The target is the Ig-like V-type domain of human brevican core protein, a proteoglycan of the brain's extracellular matrix.

Target sequence: RVRIAGDAPLQGVLGGALTIPCHVHYLRPPPSRRAVLGSPRVKWTFLSRGREAEVLVARGVRVKVNEAYRFRVALPAYPASLTDVSLALSELRPNDSGIYRCEVQHGIDDSSDAVEVKVK

The starting minibinder has this sequence: GDDDADDGGFLSPRRYAIYQLVHALRPVLRAEGVPDTDAAKQAIYDSVVEDPTPRMRELVERMAAATSPEERARVIAEFQEAMREIIRAAQ

Computed backbone of the complex, before any changes:
Amino acid sequence: RVRIAGDAPLQGVLGGALTIPCHVHYLRPPPSRRAVLGSPRVKWTFLSRGREAEVLVARGVRVKVNEAYRFRVALPAYPASLTDVSLALSELRPNDSGIYRCEVQHGIDDSSDAVEVKVK
Amino acid sequence: GDDDADDGGFLSPRRYAIYQLVHALRPVLRAEGVPDTDAAKQAIYDSVVEDPTPRMRELVERMAAATSPEERARVIAEFQEAMREIIRAAQ
Repeated sequence: RVRIAGDAPLQGVLGGALTIPCHVHYLRPPPSRRAVLGSPRVKWTFLSRGREAEVLVARGVRVKVNEAYRFRVALPAYPASLTDVSLALSELRPNDSGIYRCEVQHGIDDSSDAVEVKVK
Repeated sequence: GDDDADDGGFLSPRRYAIYQLVHALRPVLRAEGVPDTDAAKQAIYDSVVEDPTPRMRELVERMAAATSPEERARVIAEFQEAMREIIRAAQ
């Protein structure tokens, strides 16, 4: 189970940075580090005005960053933390405002949550 | 294939470590008056991938092997300082 803390939009300032929290909660004891890194996919998606863009995808220890976000996004804790898959977004621009969705897929389980980001 | 190579745009653990270190350079580039452009960061990234100094190789290995956020933060700070020194020496 994936959860972004809070329901209120996150606020960011132009040119600044923010971390969009996302934490994985397992309903059973957490799997081993090897099992998590061998299997799961973490995907961050940006949604605005009916459009959808992949920001970043992690498959195990390998990470793909969308060119439009290159050098502006990273996972600050993953894979060192297998449960903290929060997204760091820097050099904030007005068009970064929108909805960010965190999706974690592990085996047959697929869980997601989303939050609005407003850049002023 | 090659475990270090890009695989459909997915960075290896080594390349992602370098990516994260370069991603963290924005405050250093700004403080030292270097243009904080995607091209400049890409050039630094490519240089560390292709021809790292011994110090940079060590920092990349530690970044890729780190198992805690505190350890990653220490490596980032050391990489920032190493880059600051290089930039100042070139001016």

The site spans the target's strand residues from Val57 to Val65, the loop from Tyr69 to Ala80, and a patch around Ser90 and Glu91. The binder meets it mainly with its N-terminal loop and first two helices. All structures and binding outcomes here are computed, not measured. Each design is built on the best so far, called the reference, and compared with it.

The first design makes the substitutions Y19S and K41M, and predicted affinity decreases sharply. Binder Tyr19 lies against target Val65 and Phe71 and hydrogen-bonds to the backbone of Phe71 and Val73, whereas serine only grazes Phe71. Methionine keeps Lys41's contact with Phe71 but cannot form its salt bridge to target Glu91. Either loss could contribute.

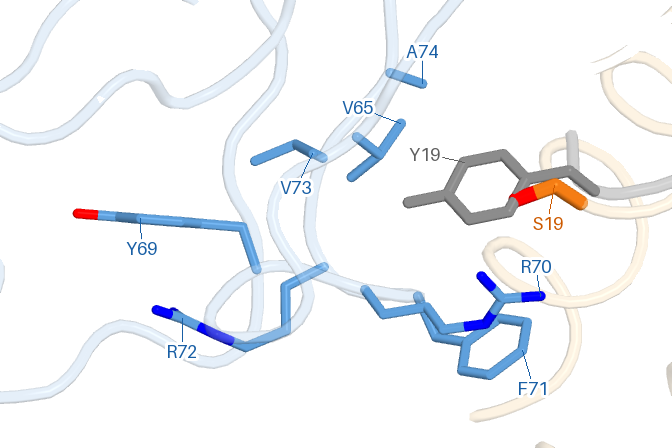
Y19S near target Val65, Phe71 and Val73, with the old side chain gray, the new one orange and target residues blue. Throughout, dashed lines are the polar contacts of just the one model drawn; the text follows the consensus of the predictions, so the two can differ.

K41A with Q42R is predicted to improve binding. In the second helix, alanine still touches target Phe71 but gives up the Glu91 salt bridge, and arginine replaces a hydrogen bond to target Arg70 with a nearby like charge. Neither looks favorable locally. However, binder His23 gains hydrogen bonds to target Ser90 and the Arg72 backbone, so the pair may let the first helix seat better. This design becomes the reference.

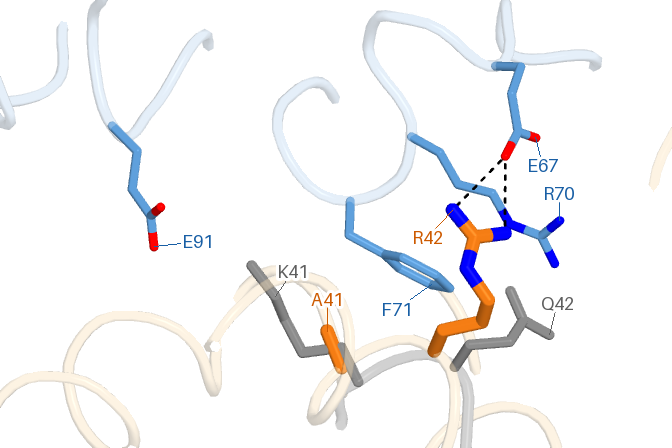
Q42R and K41A with target Glu67, Arg70, Phe71 and Glu91.

Combining L11K and S12N is predicted to destabilize the complex greatly. Binder Leu11 pairs backbone to backbone with target Val63, and Ser12 brushes Arg62, but neither replacement holds a steady contact. The loop appears to slip: binder Phe10 takes over the Val63 pairing and leaves target Val57, Arg59 and Arg62.

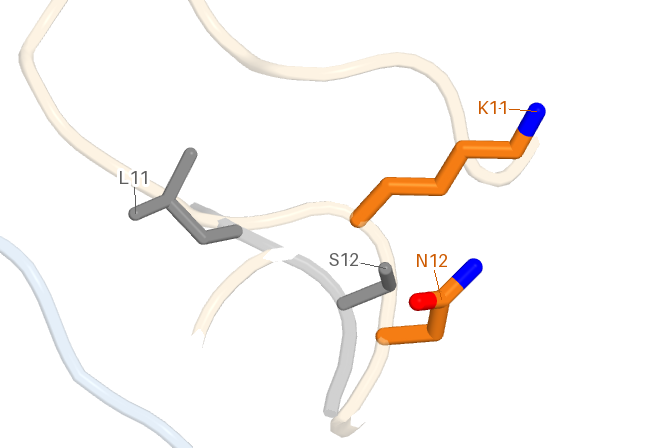
L11K and S12N, with the old binder laid onto the new pose and no target residue close enough to draw.

P13M gives a much poorer predicted binder. Methionine touches target Val61 just as proline does, so the contacts do not explain the drop. Proline's rigid ring may help start the first helix and position the loop before it.

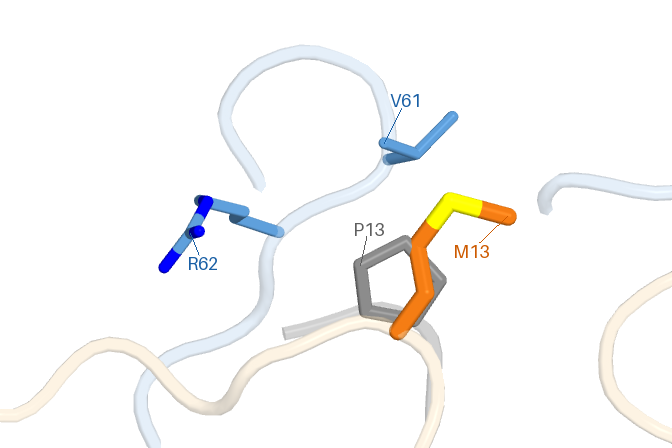
P13M beside target Val61 and Arg62.

With G9N and R42F, predicted affinity decreases. Binder Asn9 rests against target Lys64, and Phe42 removes a like-charge pairing while contacting target Arg70 and Phe71. These apparent gains do not account for the result, though the loop may need glycine's backbone freedom.

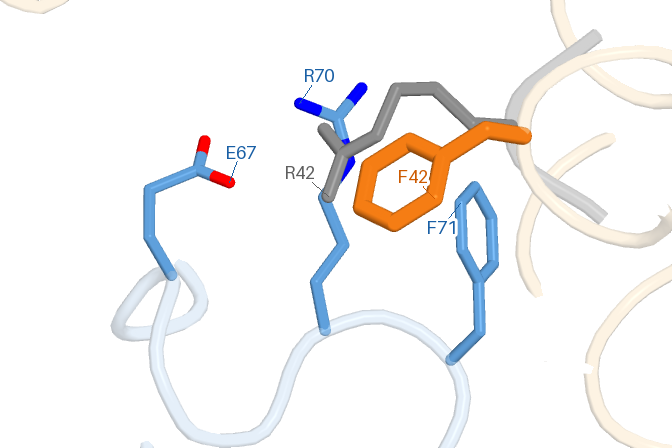
R42F near target Glu67, Arg70 and Phe71.

A64E and I87V leave predicted affinity essentially unchanged. The positions lie in the binder's third and fourth helices and make no steady target contact before or after. The substitutions are not kept.

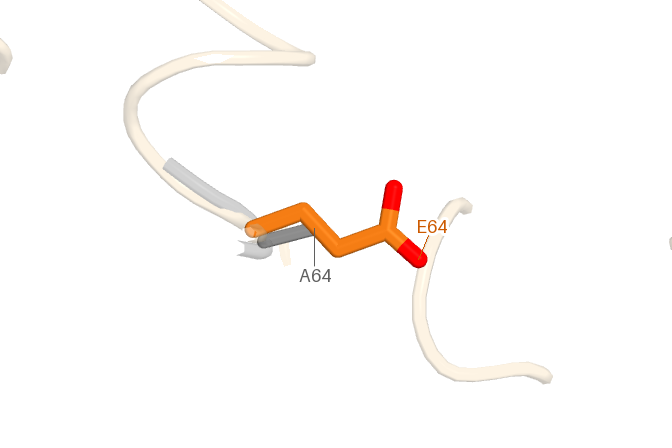
A64E, with no target residue close enough to draw.

P13T is expected to reduce affinity substantially. Threonine only skims target Val61 and Arg62, and farther along the helix binder His23 loses its Phe71 contact and Ser90 hydrogen bond. Since a long nonpolar and a short polar replacement both fare badly, proline's backbone constraint is probably what counts.

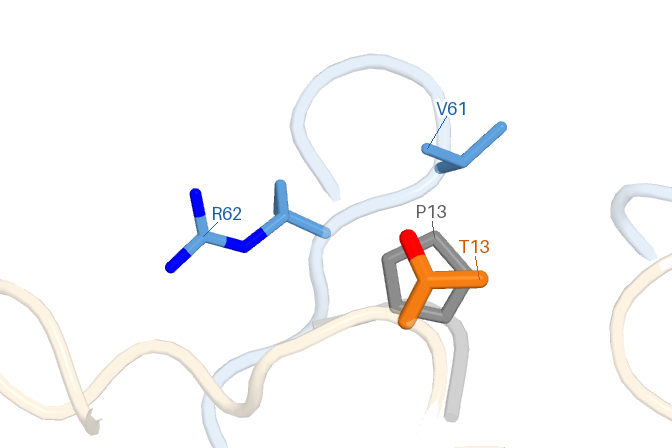
P13T beside target Val61 and Arg62.

Y16L together with A41Q is predicted to impair binding severely. Leucine keeps the contact with target Val63 but lacks the hydroxyl with which binder Tyr16 can bond to the Leu75 backbone. Gln41 still meets target Phe71, while binder Val22 and His23 lose it. The first helix seems to shift, though neither substitution is isolated.

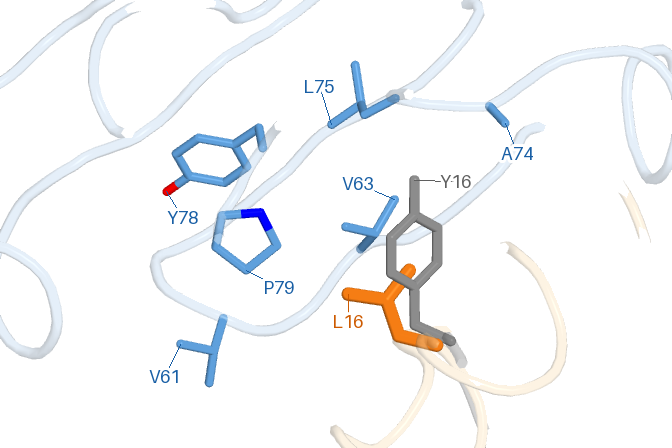
Y16L among target Val61, Val63, Leu75 and Tyr78.

The design with F10Y and Y16Q is a far poorer predicted binder. No reliable pose emerges, so the new contacts are unknown. In the reference, binder Phe10 nestles among target Val57, Arg59, Arg62, Val63 and Lys64. Adding a hydroxyl there while removing Tyr16's ring may disturb neighboring anchors at once.

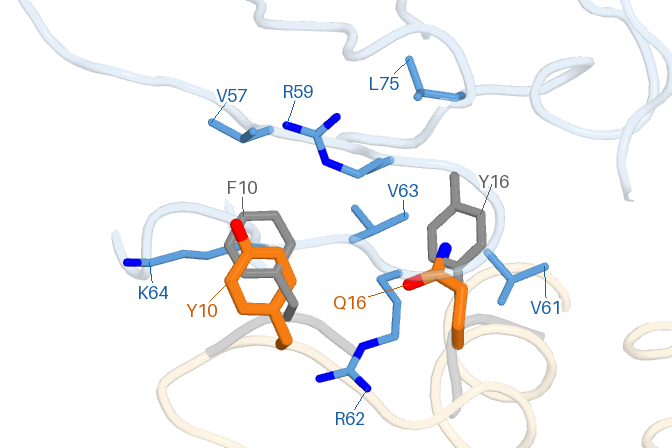
F10Y and Y16Q with target Val57, Arg59, Arg62, Val63, Lys64 and Leu75.

Y16M alone causes a large decrease in predicted affinity, and again the binder cannot be placed with confidence. Methionine is nonpolar but flexible and has no hydroxyl. Along with the leucine and glutamine designs, this suggests the position needs both a ring against target Val63 and a hydrogen bond to the Leu75 backbone.

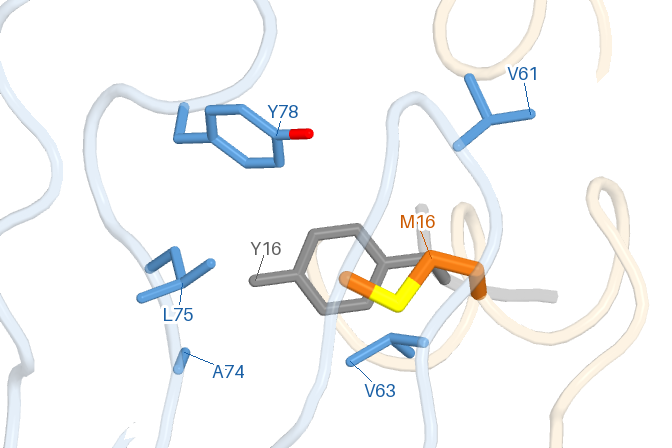
Y16M near target Val63, Ala74, Leu75 and Tyr78.

R26W plus Y45V is predicted to destabilize the complex markedly. Tryptophan lies against target Ser90 and Glu91 but forfeits binder Arg26's salt bridge to Glu91 and its contact with Phe71. Val45 still reaches Phe71, with less surface to offer than tyrosine. Lost charge pairing and thinner cover of Phe71 are both plausible causes.

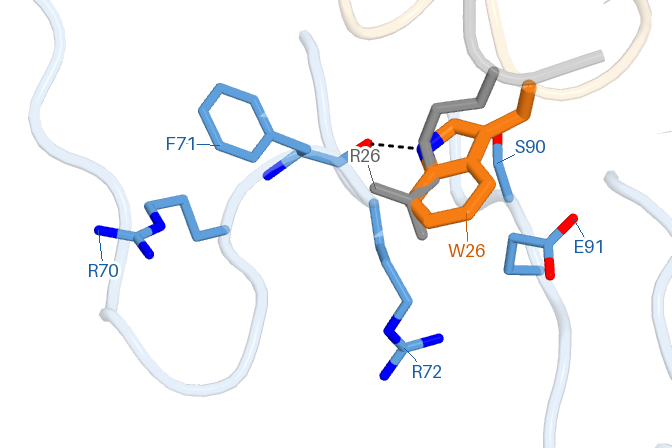
R26W near target Phe71, Arg72, Ser90 and Glu91.

H23F is expected to reduce affinity. Phenylalanine keeps histidine's contacts along target Phe71 to Ala74 and also lies against Ala88 and Ser90. It cannot hydrogen-bond to Ser90 or the Arg72 backbone, however, so this spot seems to favor a polar ring over extra nonpolar bulk.

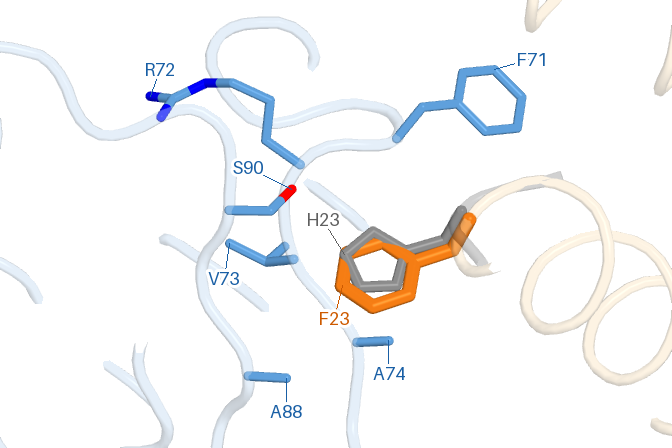
H23F among target Phe71, Arg72, Val73, Ala74, Ala88 and Ser90.

Predicted affinity decreases steeply with F10W and L11Q. Tryptophan retains most of binder Phe10's partners but loses target Arg59, and Gln11 preserves the backbone pairing with Val63. The contact changes are modest for such a drop. The larger ring may fit poorly, or leucine may help shape the loop.

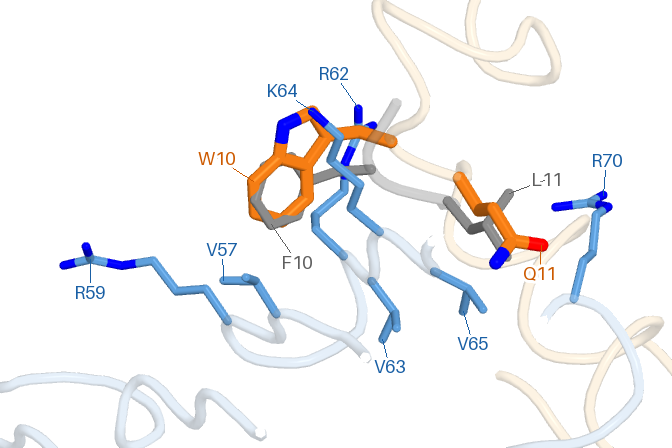
F10W and L11Q with target Val57, Arg59, Arg62, Val63 and Lys64.

F10P is predicted to impair binding greatly and yields no dependable pose. Proline removes the aromatic ring lying between target Val57 and Lys64. It also constrains the backbone just before binder Leu11 pairs with Val63, and either effect could unseat the loop.

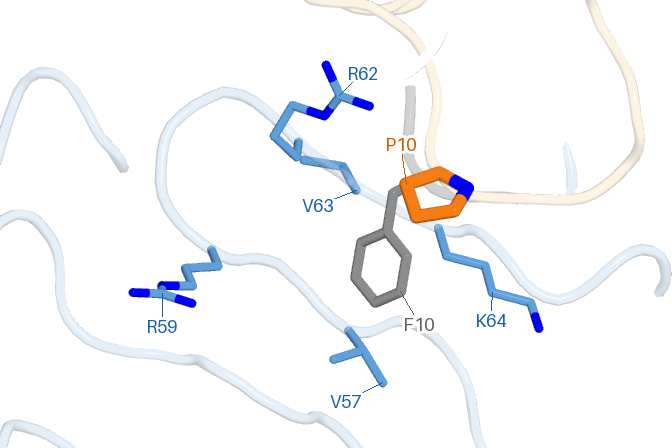
F10P near target Val57, Arg59, Arg62, Val63 and Lys64.

F10Y paired with L11R makes a much poorer predicted binder, and its placement is uncertain. Both designs containing Tyr10 lose their pose, which casts suspicion on the hydroxyl, but it is never tested alone. Arginine also brings positive charge toward a stretch of target already bearing Arg59, Arg62 and Lys64.

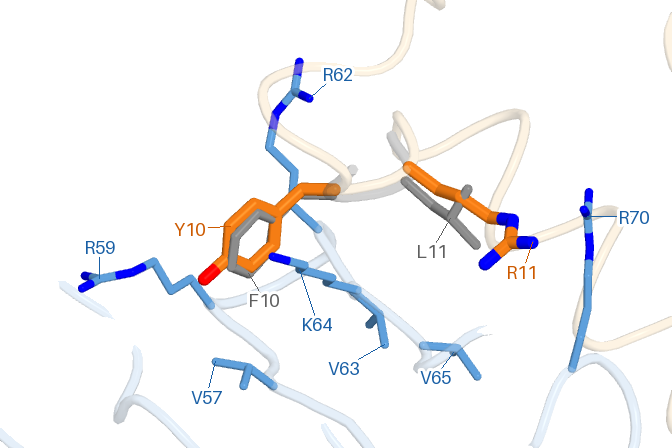
F10Y and L11R near target Arg59, Arg62, Val63, Lys64 and Val65.

A41Y and R72S have little net effect on predicted affinity. Tyrosine touches target Phe71 as alanine does, while serine drops binder Arg72's hydrogen bond to the target Pro76 backbone. Binder His23 loses its hydrogen bonds, but Gln20 gains one to the target Tyr78 backbone, so the changes may offset each other. The reference stays as it is.

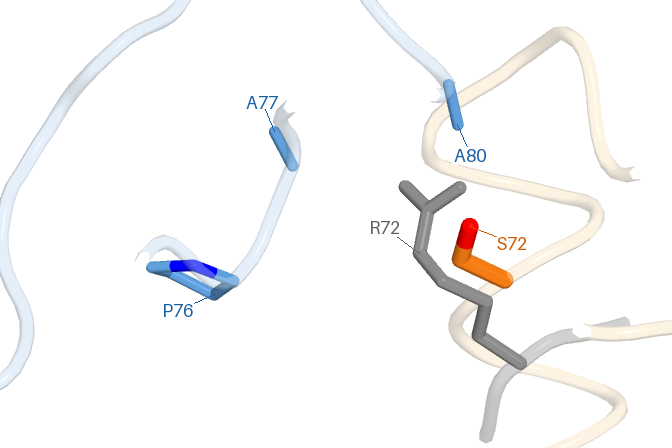
R72S near target Pro76, Ala77 and Ala80.

M63R is expected to enhance affinity. Methionine in the binder's third helix makes no steady target contact, whereas arginine reaches the backbone of target Pro76 and hydrogen-bonds to it. Binder Gln20 also gains a bond to the Tyr78 backbone, and Tyr19 meets Ala74. The long hydrogen-bond donor probably helps secure this target loop, and the design becomes the reference.

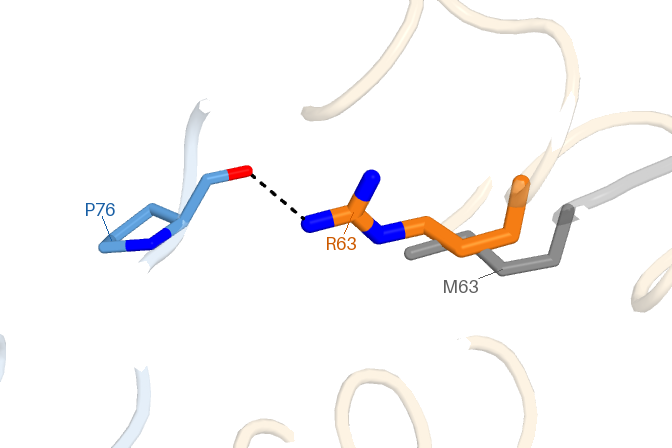
M63R beside target Pro76.

D3Y with S12A is predicted to destabilize the complex considerably. Tyrosine lies more fully against target Arg62 than binder Asp3 does, and alanine, like serine, only brushes it. Farther away, binder His23 loses its bond to target Ser90. The local contacts explain little, but the loss of negative charge near a basic surface, or of a serine that could cap the first helix, may matter.

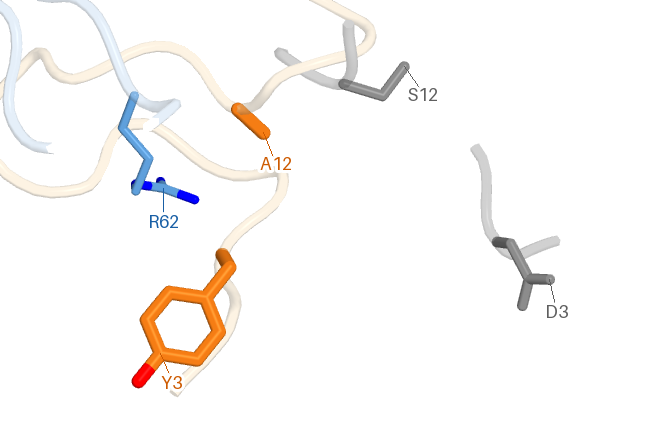
D3Y and S12A near target Arg62, with the old binder laid onto the new pose.

Q20E and R26H are expected to reduce affinity greatly. Binder Gln20 hydrogen-bonds to the backbone of target Leu75 and Tyr78, while glutamate, lacking the amide donor, makes only glancing contact. His26 bonds to the Phe71 backbone but loses the Glu91 salt bridge. Binder Arg30 picks up that bridge, and Arg42 gains one to target Glu67, apparently without making up the loss.

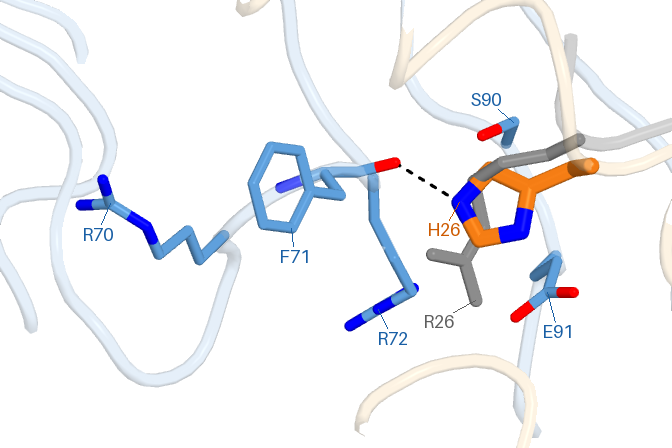
R26H near target Phe71, Arg72, Ser90 and Glu91.

The best design overall carries K41A, Q42R and M63R. It is a far better predicted binder than the starting design, and its interface is modelled with confidence.

Final sequence: GDDDADDGGFLSPRRYAIYQLVHALRPVLRAEGVPDTDAAARAIYDSVVEDPTPRMRELVERRAAATSPEERARVIAEFQEAMREIIRAAQ

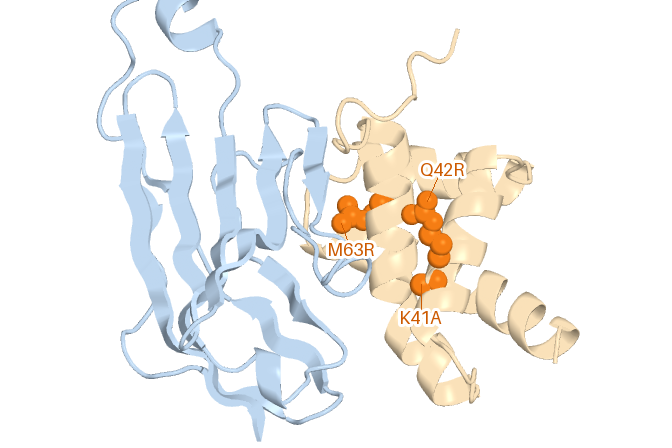
The whole final complex, with the target pale blue, the binder pale orange and the side chains that differ from the start as orange spheres.

The predictions favor a binder that combines aromatic packing with hydrogen bonds to the target's exposed backbone. Along the target strand, they favor phenylalanine at binder position 10, Leu11 pairing with Val63, and a rigid proline at 13. The first helix does best with tyrosine at 16, bonding to target Leu75, and histidine at 23, bonding to Arg72 and Ser90. Tyr19, Gln20 and an Arg26 facing target Glu91 also look worth keeping, although they are only changed alongside other positions.

Around target Phe71, alanine at binder position 41 with arginine at 42 is favored as a pair, and position 41 appears to have room for a larger residue. Arginine at 63 adds a hold on the target Pro76 backbone. The predictions argue against remodelling binder residues 9 to 13, exchanging the first helix's hydrogen-bonding side chains for nonpolar ones, or assuming that more contact means tighter binding.